# Fitting a minibinder to LolB

This site on LolB, an outer-membrane lipoprotein from Comamonas, posed a mixed chemical problem. Its strands and loops presented positively charged arginines, polar groups and hydrophobic side chains together, so a binder had to cover greasy surface without stranding charges or hydrogen-bonding groups away from water.

The target sequence, possibly a single domain of the protein: MHTSTLSFLLHRRACWLGLAAALALSACSTPPRPQDTARTSWSGRMGLQVHDPMAQEQSFSASFQLQGSAEQGQLDVFNPFGSQIARLQWTPEHAVLQQGSQMRHSDSLQELLRLSLGTELPVQALFSWLQGQPMTAEGWQVDLSRHAQGRITAQRISPPPQATLRVVLQPLQ

The starting minibinder, 73 residues long: QDFFEGYENPTPAEREMNRMERLKRIKDRIEAEMRRLGGSEADLSPDDRRRYQRILRPEAEYNRKLARNFRVQ

Predicted structure:
Amino acid sequence: MHTSTLSFLLHRRACWLGLAAALALSACSTPPRPQDTARTSWSGRMGLQVHDPMAQEQSFSASFQLQGSAEQGQLDVFNPFGSQIARLQWTPEHAVLQQGSQMRHSDSLQELLRLSLGTELPVQALFSWLQGQPMTAEGWQVDLSRHAQGRITAQRISPPPQATLRVVLQPLQ
Amino acid sequence: QDFFEGYENPTPAEREMNRMERLKRIKDRIEAEMRRLGGSEADLSPDDRRRYQRILRPEAEYNRKLARNFRVQ
Repeated sequence: MHTSTLSFLLHRRACWLGLAAALALSACSTPPRPQDTARTSWSGRMGLQVHDPMAQEQSFSASFQLQGSAEQGQLDVFNPFGSQIARLQWTPEHAVLQQGSQMRHSDSLQELLRLSLGTELPVQALFSWLQGQPMTAEGWQVDLSRHAQGRITAQRISPPPQATLRVVLQPLQ
Repeated sequence: QDFFEGYENPTPAEREMNRMERLKRIKDRIEAEMRRLGGSEADLSPDDRRRYQRILRPEAEYNRKLARNFRVQ
């Protein structure tokens, strides 16, 4: 069970109050600071290396399109030749991995990530990091120092297997 | 350009992706030439046909490798 319902309600109320206050302050010659609109779509390249000493090198790199949020979203994975290799879709209640004509359903996005990538990913933190916002994820370290250039590096230090995720965002076509 | 080319110490997978992107650009040029000449591989010069054929195997191998990383067991 997620606590996002309570946080969601508090954020909505704070957002409305902030908007009202900003309108009231317009008459004081202090314009409200531009609010970042939460980005809900990203594309670019990703590289994932899973450091498992019991297996052959497990690494890959691909193009991707990501949409939505940690609670509901879609990840499309492409080879360099433009063909879609996989699609992962999720809601709070279920997730689907599609590869060609094959589909696998699960009530857990993390199960599908473990089975397909060899590692779970901290999906909530990942969406925060993509927006350039730090968020703690147990066992992970993130480098956002180059986020303004579209680069994110995240490493799982614990538990094994260790993993390194690198993302290079493409701004627009 | 190659997304990872400027990274310090790219991983083997990142280097392979950069190589595949270069092969894709070559394939695109040959396919455009094929369309201009008549739309068939047989219309290509022998050198272009050989080069086109040489891209198909590494492309297929890369696609299978990438799909295995997303295959559900």

All structures and binding outcomes here were predicted by computation, and none was measured. Each trial made substitutions in the best binder so far, called the reference, and was compared with it. Residues belong to the binder unless identified as the target's.

## Trial 1: M17Q+N63H+V72Q

M17, in the first helix, lay against target R45, S61, A62, S63 and P80. N63, in the second, hydrogen-bonded to target N79, and V72, in the C-terminal tail, touched target L97 and R104. The predicted affinity conferred by these substitutions trailed that of the reference. The variant could not be placed reliably, but making two hydrophobic contacts polar may have been costly.

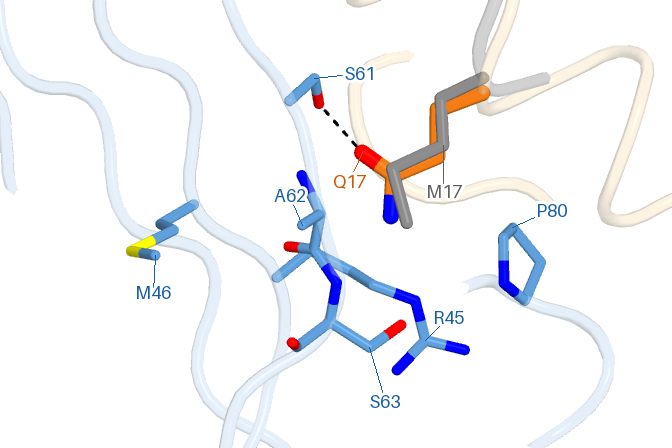
M17Q beside target R45, S61, A62 and P80, with the old side chain gray, the new one orange and target residues blue. Throughout, dashed lines are the polar contacts of just the one model drawn; the text follows the consensus of the predictions, so the two can differ.

## Trial 2: Y7V+K27I+L66M

Y7, in the N-terminal loop, rested on target R151, R166 and V168. Helical K27 touched target F81, and L66 met target F60, A62, N79 and I85. Once the substitutions were introduced, the modelled interaction weakened greatly, leaving no dependable structure. Valine may have been too short to replace the ring, though all three changes were suspects.

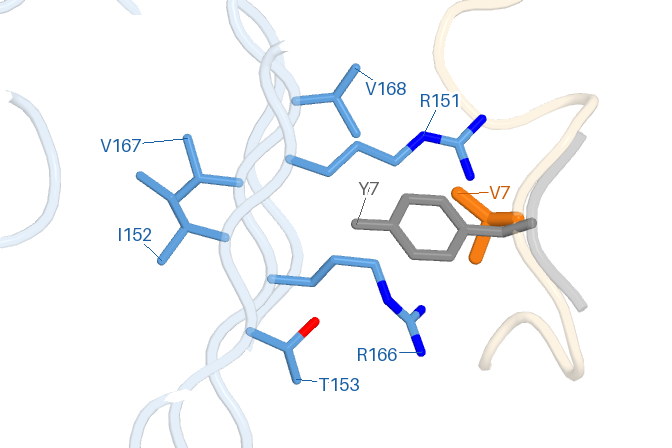
Y7V with target R151, R166 and V168.

## Trial 3: E21I+L23M+N69S

In the helices, E21 formed a salt bridge with target R45, L23 grazed target F81, and N69 leaned on target F60. Following the substitutions, the complex showed severely impaired predicted binding. Its geometry was uncertain, but isoleucine cannot form a salt bridge, which offered one plausible cause.

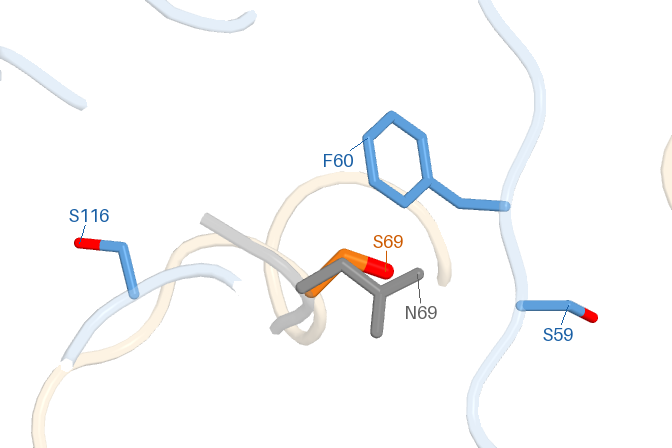
N69S near target S59, F60 and S116.

## Trial 4: E14W+K24M+F70H

E14 paired with target R166, and K24 touched target F81. F70, just beyond the second helix, sat among target F60, V77, A86, S116 and L117. The variant's computed affinity fell far below the reference's, and no trustworthy arrangement emerged. Losing a charge pair and putting a polar ring in a largely hydrophobic patch could both have contributed.

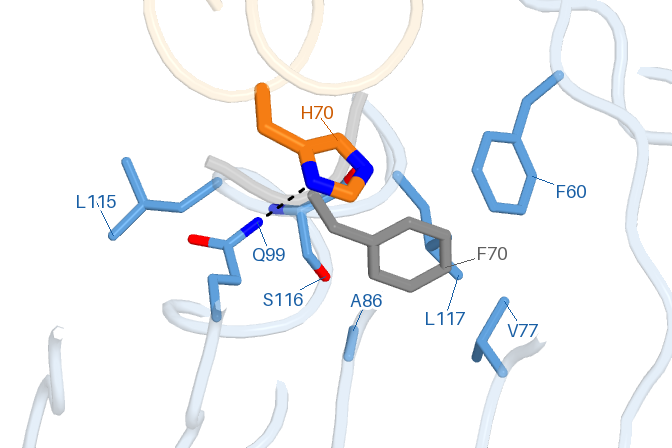
F70H among target F60, V77, A86 and L117.

## Trial 5: E14V+V72I+Q73R

E14 supplied the salt bridge to target R166, while V72 contacted target L97 and R104, and Q73 brushed that same R104. With these replaced, the predicted interaction weakened sharply. New contacts could not be assigned. A second setback involving E14 suggested that its charge mattered, although neither trial changed it alone.

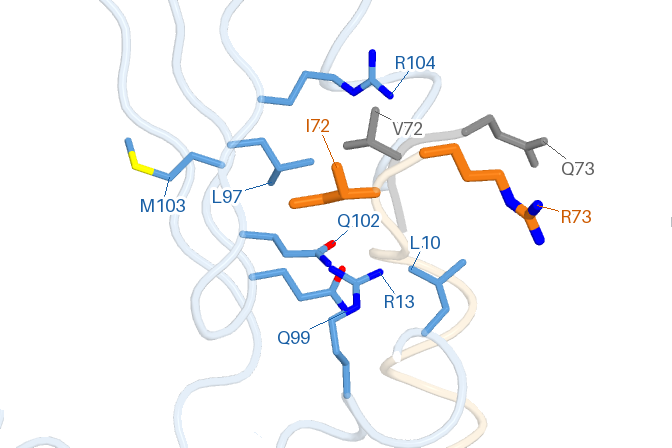
V72I and Q73R with target L97, Q102 and R104.

## Trial 6: M17F+N63D

M17 occupied the surface between target R45 and P80, and N63 hydrogen-bonded to target N79. Following these substitutions, predicted binding was essentially unchanged, and the starting design remained the reference. F17 touched the same residues as methionine and D63 kept the hydrogen bond, consistent with the even result, although F3 lost contact with target G44.

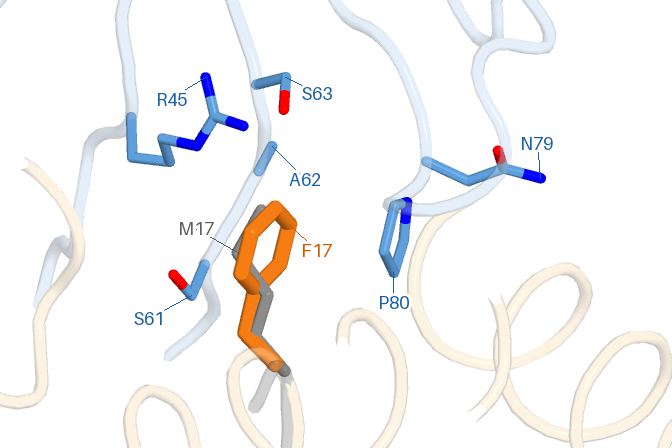
M17F beside target R45, S61, A62 and P80.

## Trial 7: F3N+A13M

F3, in the N-terminal loop, covered target G44, R45, V168 and Q170, while helical A13 met target S59 and F60. The affinity predicted for this pair trailed that of the reference. N3 made no lasting contact, M13 lay against target F60 and S61, and the V72 backbone gained a hydrogen bond to target Q99. The lost aromatic packing may have outweighed these additions.

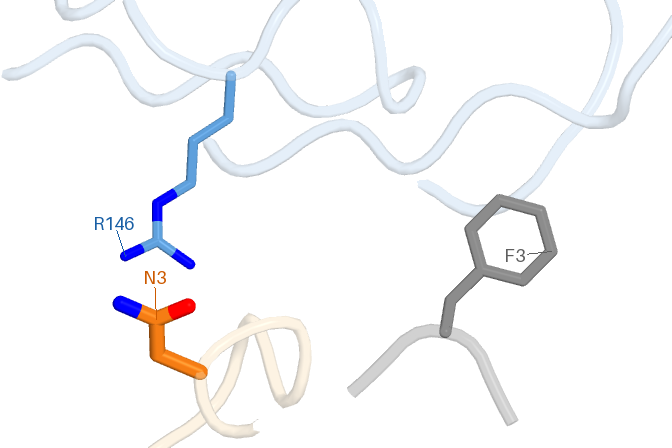
F3N with target R146, the old binder overlaid on the new pose.

## Trial 8: F3W+M17N+A67Y

F3 and M17 both touched target R45, and the backbone of A67 hydrogen-bonded to target Q99. Once all three were changed, the modelled interaction became much weaker, with no well-defined placement. Asparagine may have covered methionine's site poorly, or either larger ring may have crowded its neighbors.

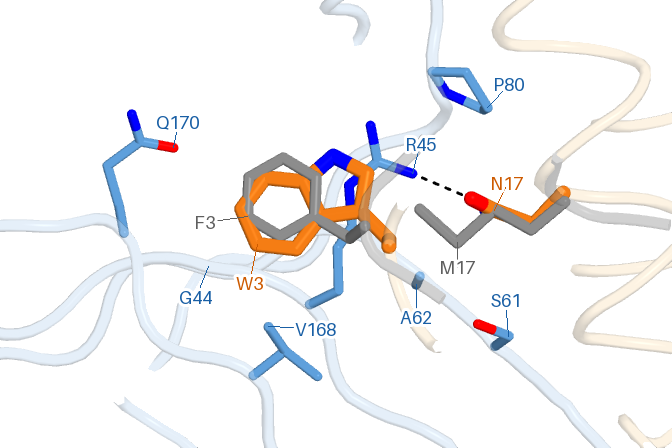
M17N and F3W with target R45, S61, P80 and V168.

## Trial 9: F3Y+F4H+E59R

F3 and F4 shared contacts with target R45 and V168, and E59, in the second helix, lay against target F81. Following the substitutions, the complex showed impaired predicted binding. Its structure was too uncertain to interpret, though more polar rings might have suited the patch around target V168 less well.

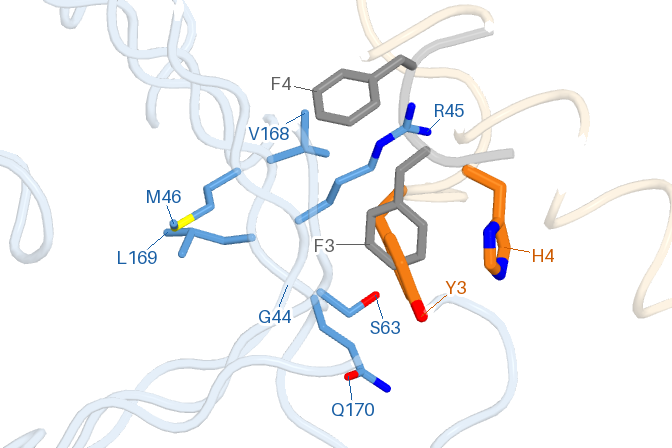
F3Y and F4H near target R45, M46 and V168.

## Trial 10: F3L+Y7R+F70N

F3 and Y7 both contacted target V168, with Y7 also meeting target R151 and R166, while F70 occupied the patch around target V77. The resulting computed affinity lagged far behind the reference's. No reliable complex was obtained. Removing three rings and bringing a positive charge toward target arginines were both plausible liabilities.

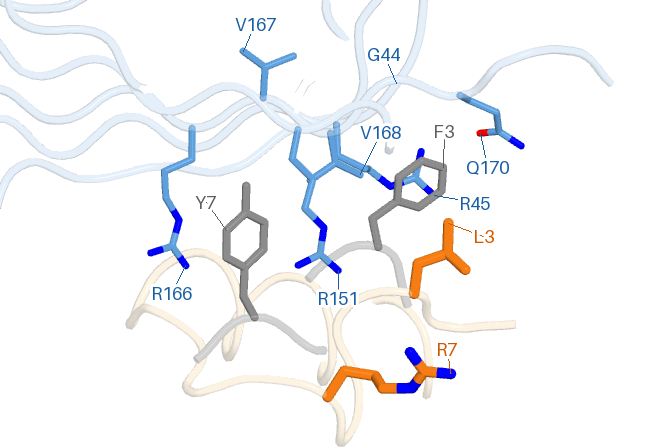
Y7R and F3L with target R45, R151, R166 and V168, the variant overlaid on the earlier design's pose.

## Trial 11: M17F+Q73N

M17 lay across target R45, S61, A62, S63 and P80, whereas terminal Q73 only skimmed target R104. Once this pair was introduced, the predicted interaction strengthened greatly, and the variant became the reference.

F17 retained methionine's partners, and N73 lightly touched target Q102 and R104. K24, N63 and A67 gained packing against target P80, I85 and Q99, respectively, while F3 left target G44. A rigid ring may have suited the surface between arginine and proline. However, M17F had brought no gain alongside N63D, so either Q73N contributed here or N63D had masked a benefit.

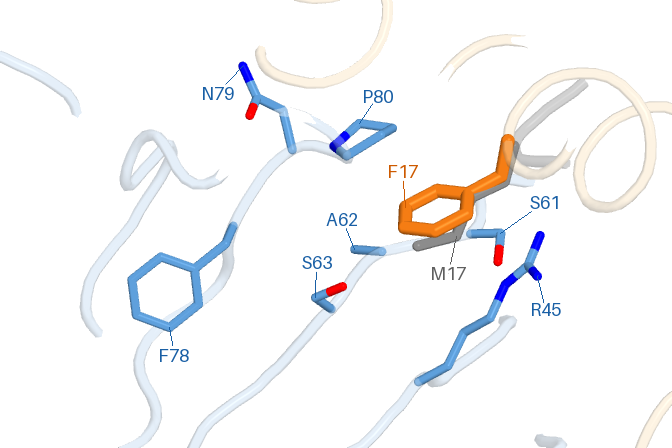
M17F among target R45, S61, A62, S63 and P80.

## Trial 12: A67R+N69H

Near the end of the second helix, A67 touched target Q99 and bonded to it through the backbone, while N69 met target F60. Following the substitutions, modelled binding stayed about the same, and neither was kept. Both new residues preserved those contacts, and R67 also reached target I85. Losses elsewhere, including the R71 backbone bond to target R104, may have offset that gain.

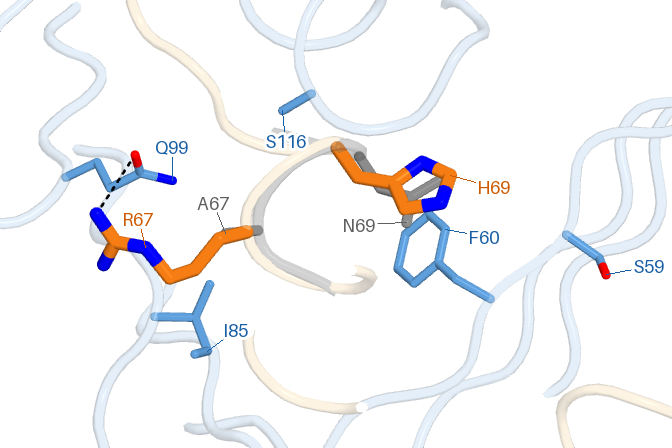
N69H and A67R with target F60, I85 and Q99.

## Trial 13: Y7F+K24S+R35E

In the reference, Y7 hydrogen-bonded to target R45 and lay against target R45, R166 and V168. K24 touched target P80 and F81, and R35 had no consistent partner on LolB. The predicted affinity conferred by this set exceeded that of the reference, so all three substitutions were carried forward.

F7 gave up the hydrogen bond but added target M46 and V167 to its packing. S24 bonded to the backbone of target P80 and still touched target F81, while E35 remained unengaged. The E8 backbone also gained a bond to target R166. Broader ring packing and a well-placed serine hydroxyl could explain the gain, but their effects were not separated.

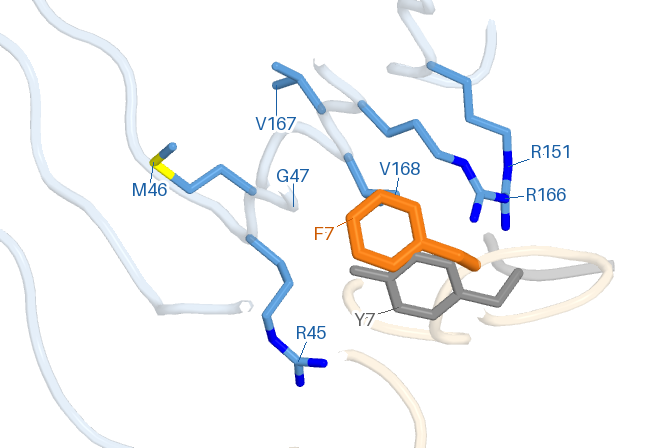
Y7F beside target R45, M46, R166, V167 and V168.

## Trial 14: D2L+A13H+N73L

D2 had no stable contact, A13 sat against target S59 and F60, and the N73 backbone bonded to target R104. With the substitutions in place, the computed interaction weakened markedly.

H13 gained hydrogen bonds to target S61 and the backbone of target F60, while L2 stayed free. L73 touched target Q102 but lost its backbone bond, and E8 lost a salt bridge to target R146. Accommodating histidine may have disturbed neighboring contacts; new hydrogen bonds did not guarantee a better prediction.

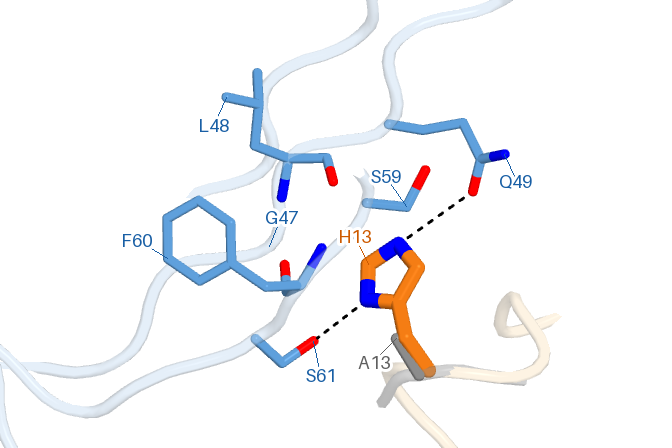
A13H with target G47, S59, F60 and S61.

## Trial 15: F4D+R71N

F4 covered target G44, R45 and Q170, while R71, in the tail, hydrogen-bonded to target R104, L115 and S116, largely through backbone groups. Following these substitutions, predicted binding was impaired. D4 found no steady partner, N71 only grazed target Q99, and N73 lost its bond to target R104. Loosening both ends of the binder probably explained the decline.

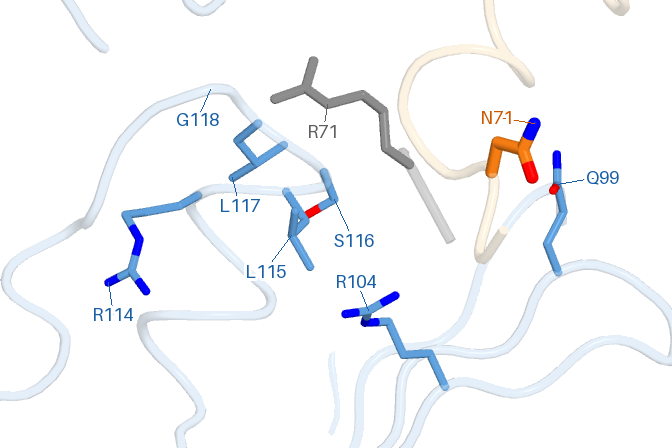
R71N near target Q99, R104, L115 and S116.

## Trial 16: Q1Y+L23E

Q1 made no persistent contact, and L23 scarcely reached target F81. The variant's expected affinity trailed the reference's by a wide margin. Y1 and E23 were just as peripheral, so their contacts did not explain the result. Elsewhere, S24 and R71 lost hydrogen bonds to target P80 and R104, respectively, hinting at an indirect effect.

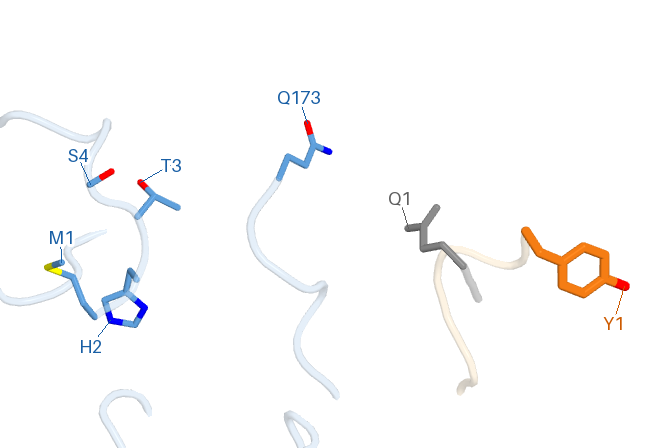
Q1Y with target M1, H2, T3 and Q173.

## Trial 17: E5V+F17R

E5, in the N-terminal loop, formed a salt bridge with target R151, and F17 rested on target R45, S61, A62 and P80. Once both were replaced, the modelled interaction weakened drastically. V5 merely brushed target V168. R17 hydrogen-bonded to target S63 but brought its positive charge close to target R45, which lost its bond with binder N18. Repulsion and the missing salt bridge were both likely costs.

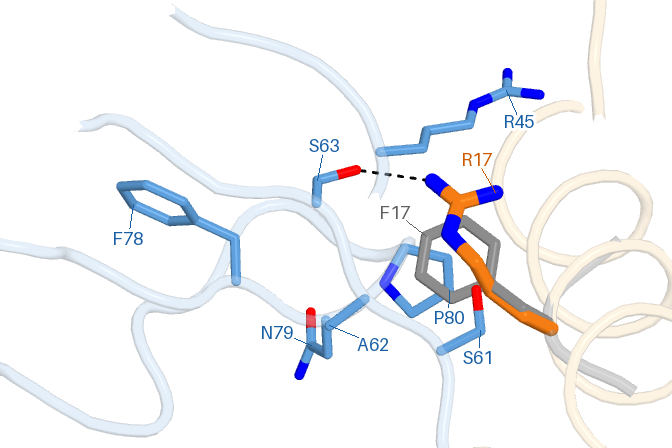
F17R beside target R45, S61, S63 and P80.

## Trial 18: Q1T+N69L+R71Q

Q1 lacked a regular partner, N69 touched target F60, and R71 tied the tail to target R104, L115 and S116. Following the substitutions, the complex showed poorer predicted binding. Neither T1 nor Q71 held a contact, and L69 only skimmed target S59 and F60. Y62 also lost its bond to the backbone of target S61. As in trial 15, losing R71 was a plausible cause, though never tested alone.

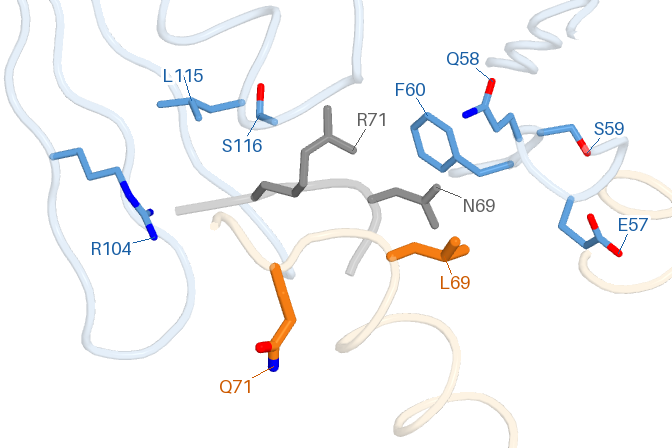
R71Q and N69L with target F60, R104, L115 and S116.

## The final design and what the predictions favored

The best design came from trial 13 and carried Y7F+M17F+K24S+R35E+Q73N. It had a confidently modelled interface and was predicted to bind far better than the start.

Its sequence: QDFFEGFENPTPAEREFNRMERLSRIKDRIEAEMERLGGSEADLSPDDRRRYQRILRPEAEYNRKLARNFRVN

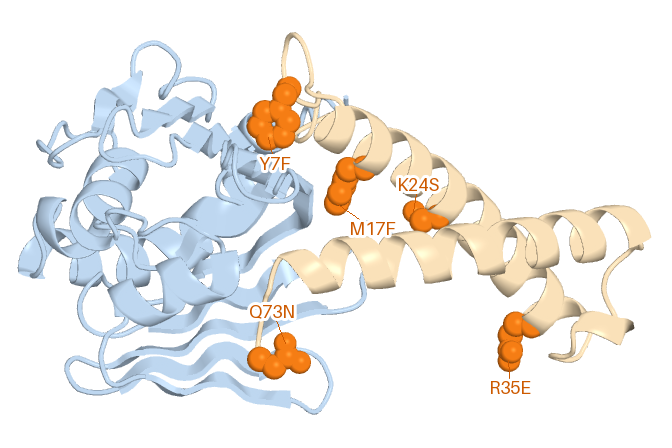
The whole final complex, with the target pale blue, the binder pale orange and side chains that differ from the start as orange spheres.

The predictions favored aromatic rings spread along the interface: F4 and F7 on the strands around target R45, F17 between target R45 and P80, and F70 among target F60, V77 and L117. Hydrophobic M20, L66 and V72 extended this cover to target F81, I85 and L97, respectively.

Around that packing, they favored acidic partners for the arginines, with E5, E8, E14 and E21 meeting target R151, R146, R166 and R45, respectively. Small side chains served at A13 and S24, while S24, Y62 and R71 hydrogen-bonded to the target's backbone.

Because substitutions always came in groups, these preferences remained inferences. The predictions argued against polar or positive residues at position 17, polar replacements for the other interface phenylalanines, and removal of the salt bridges or R71.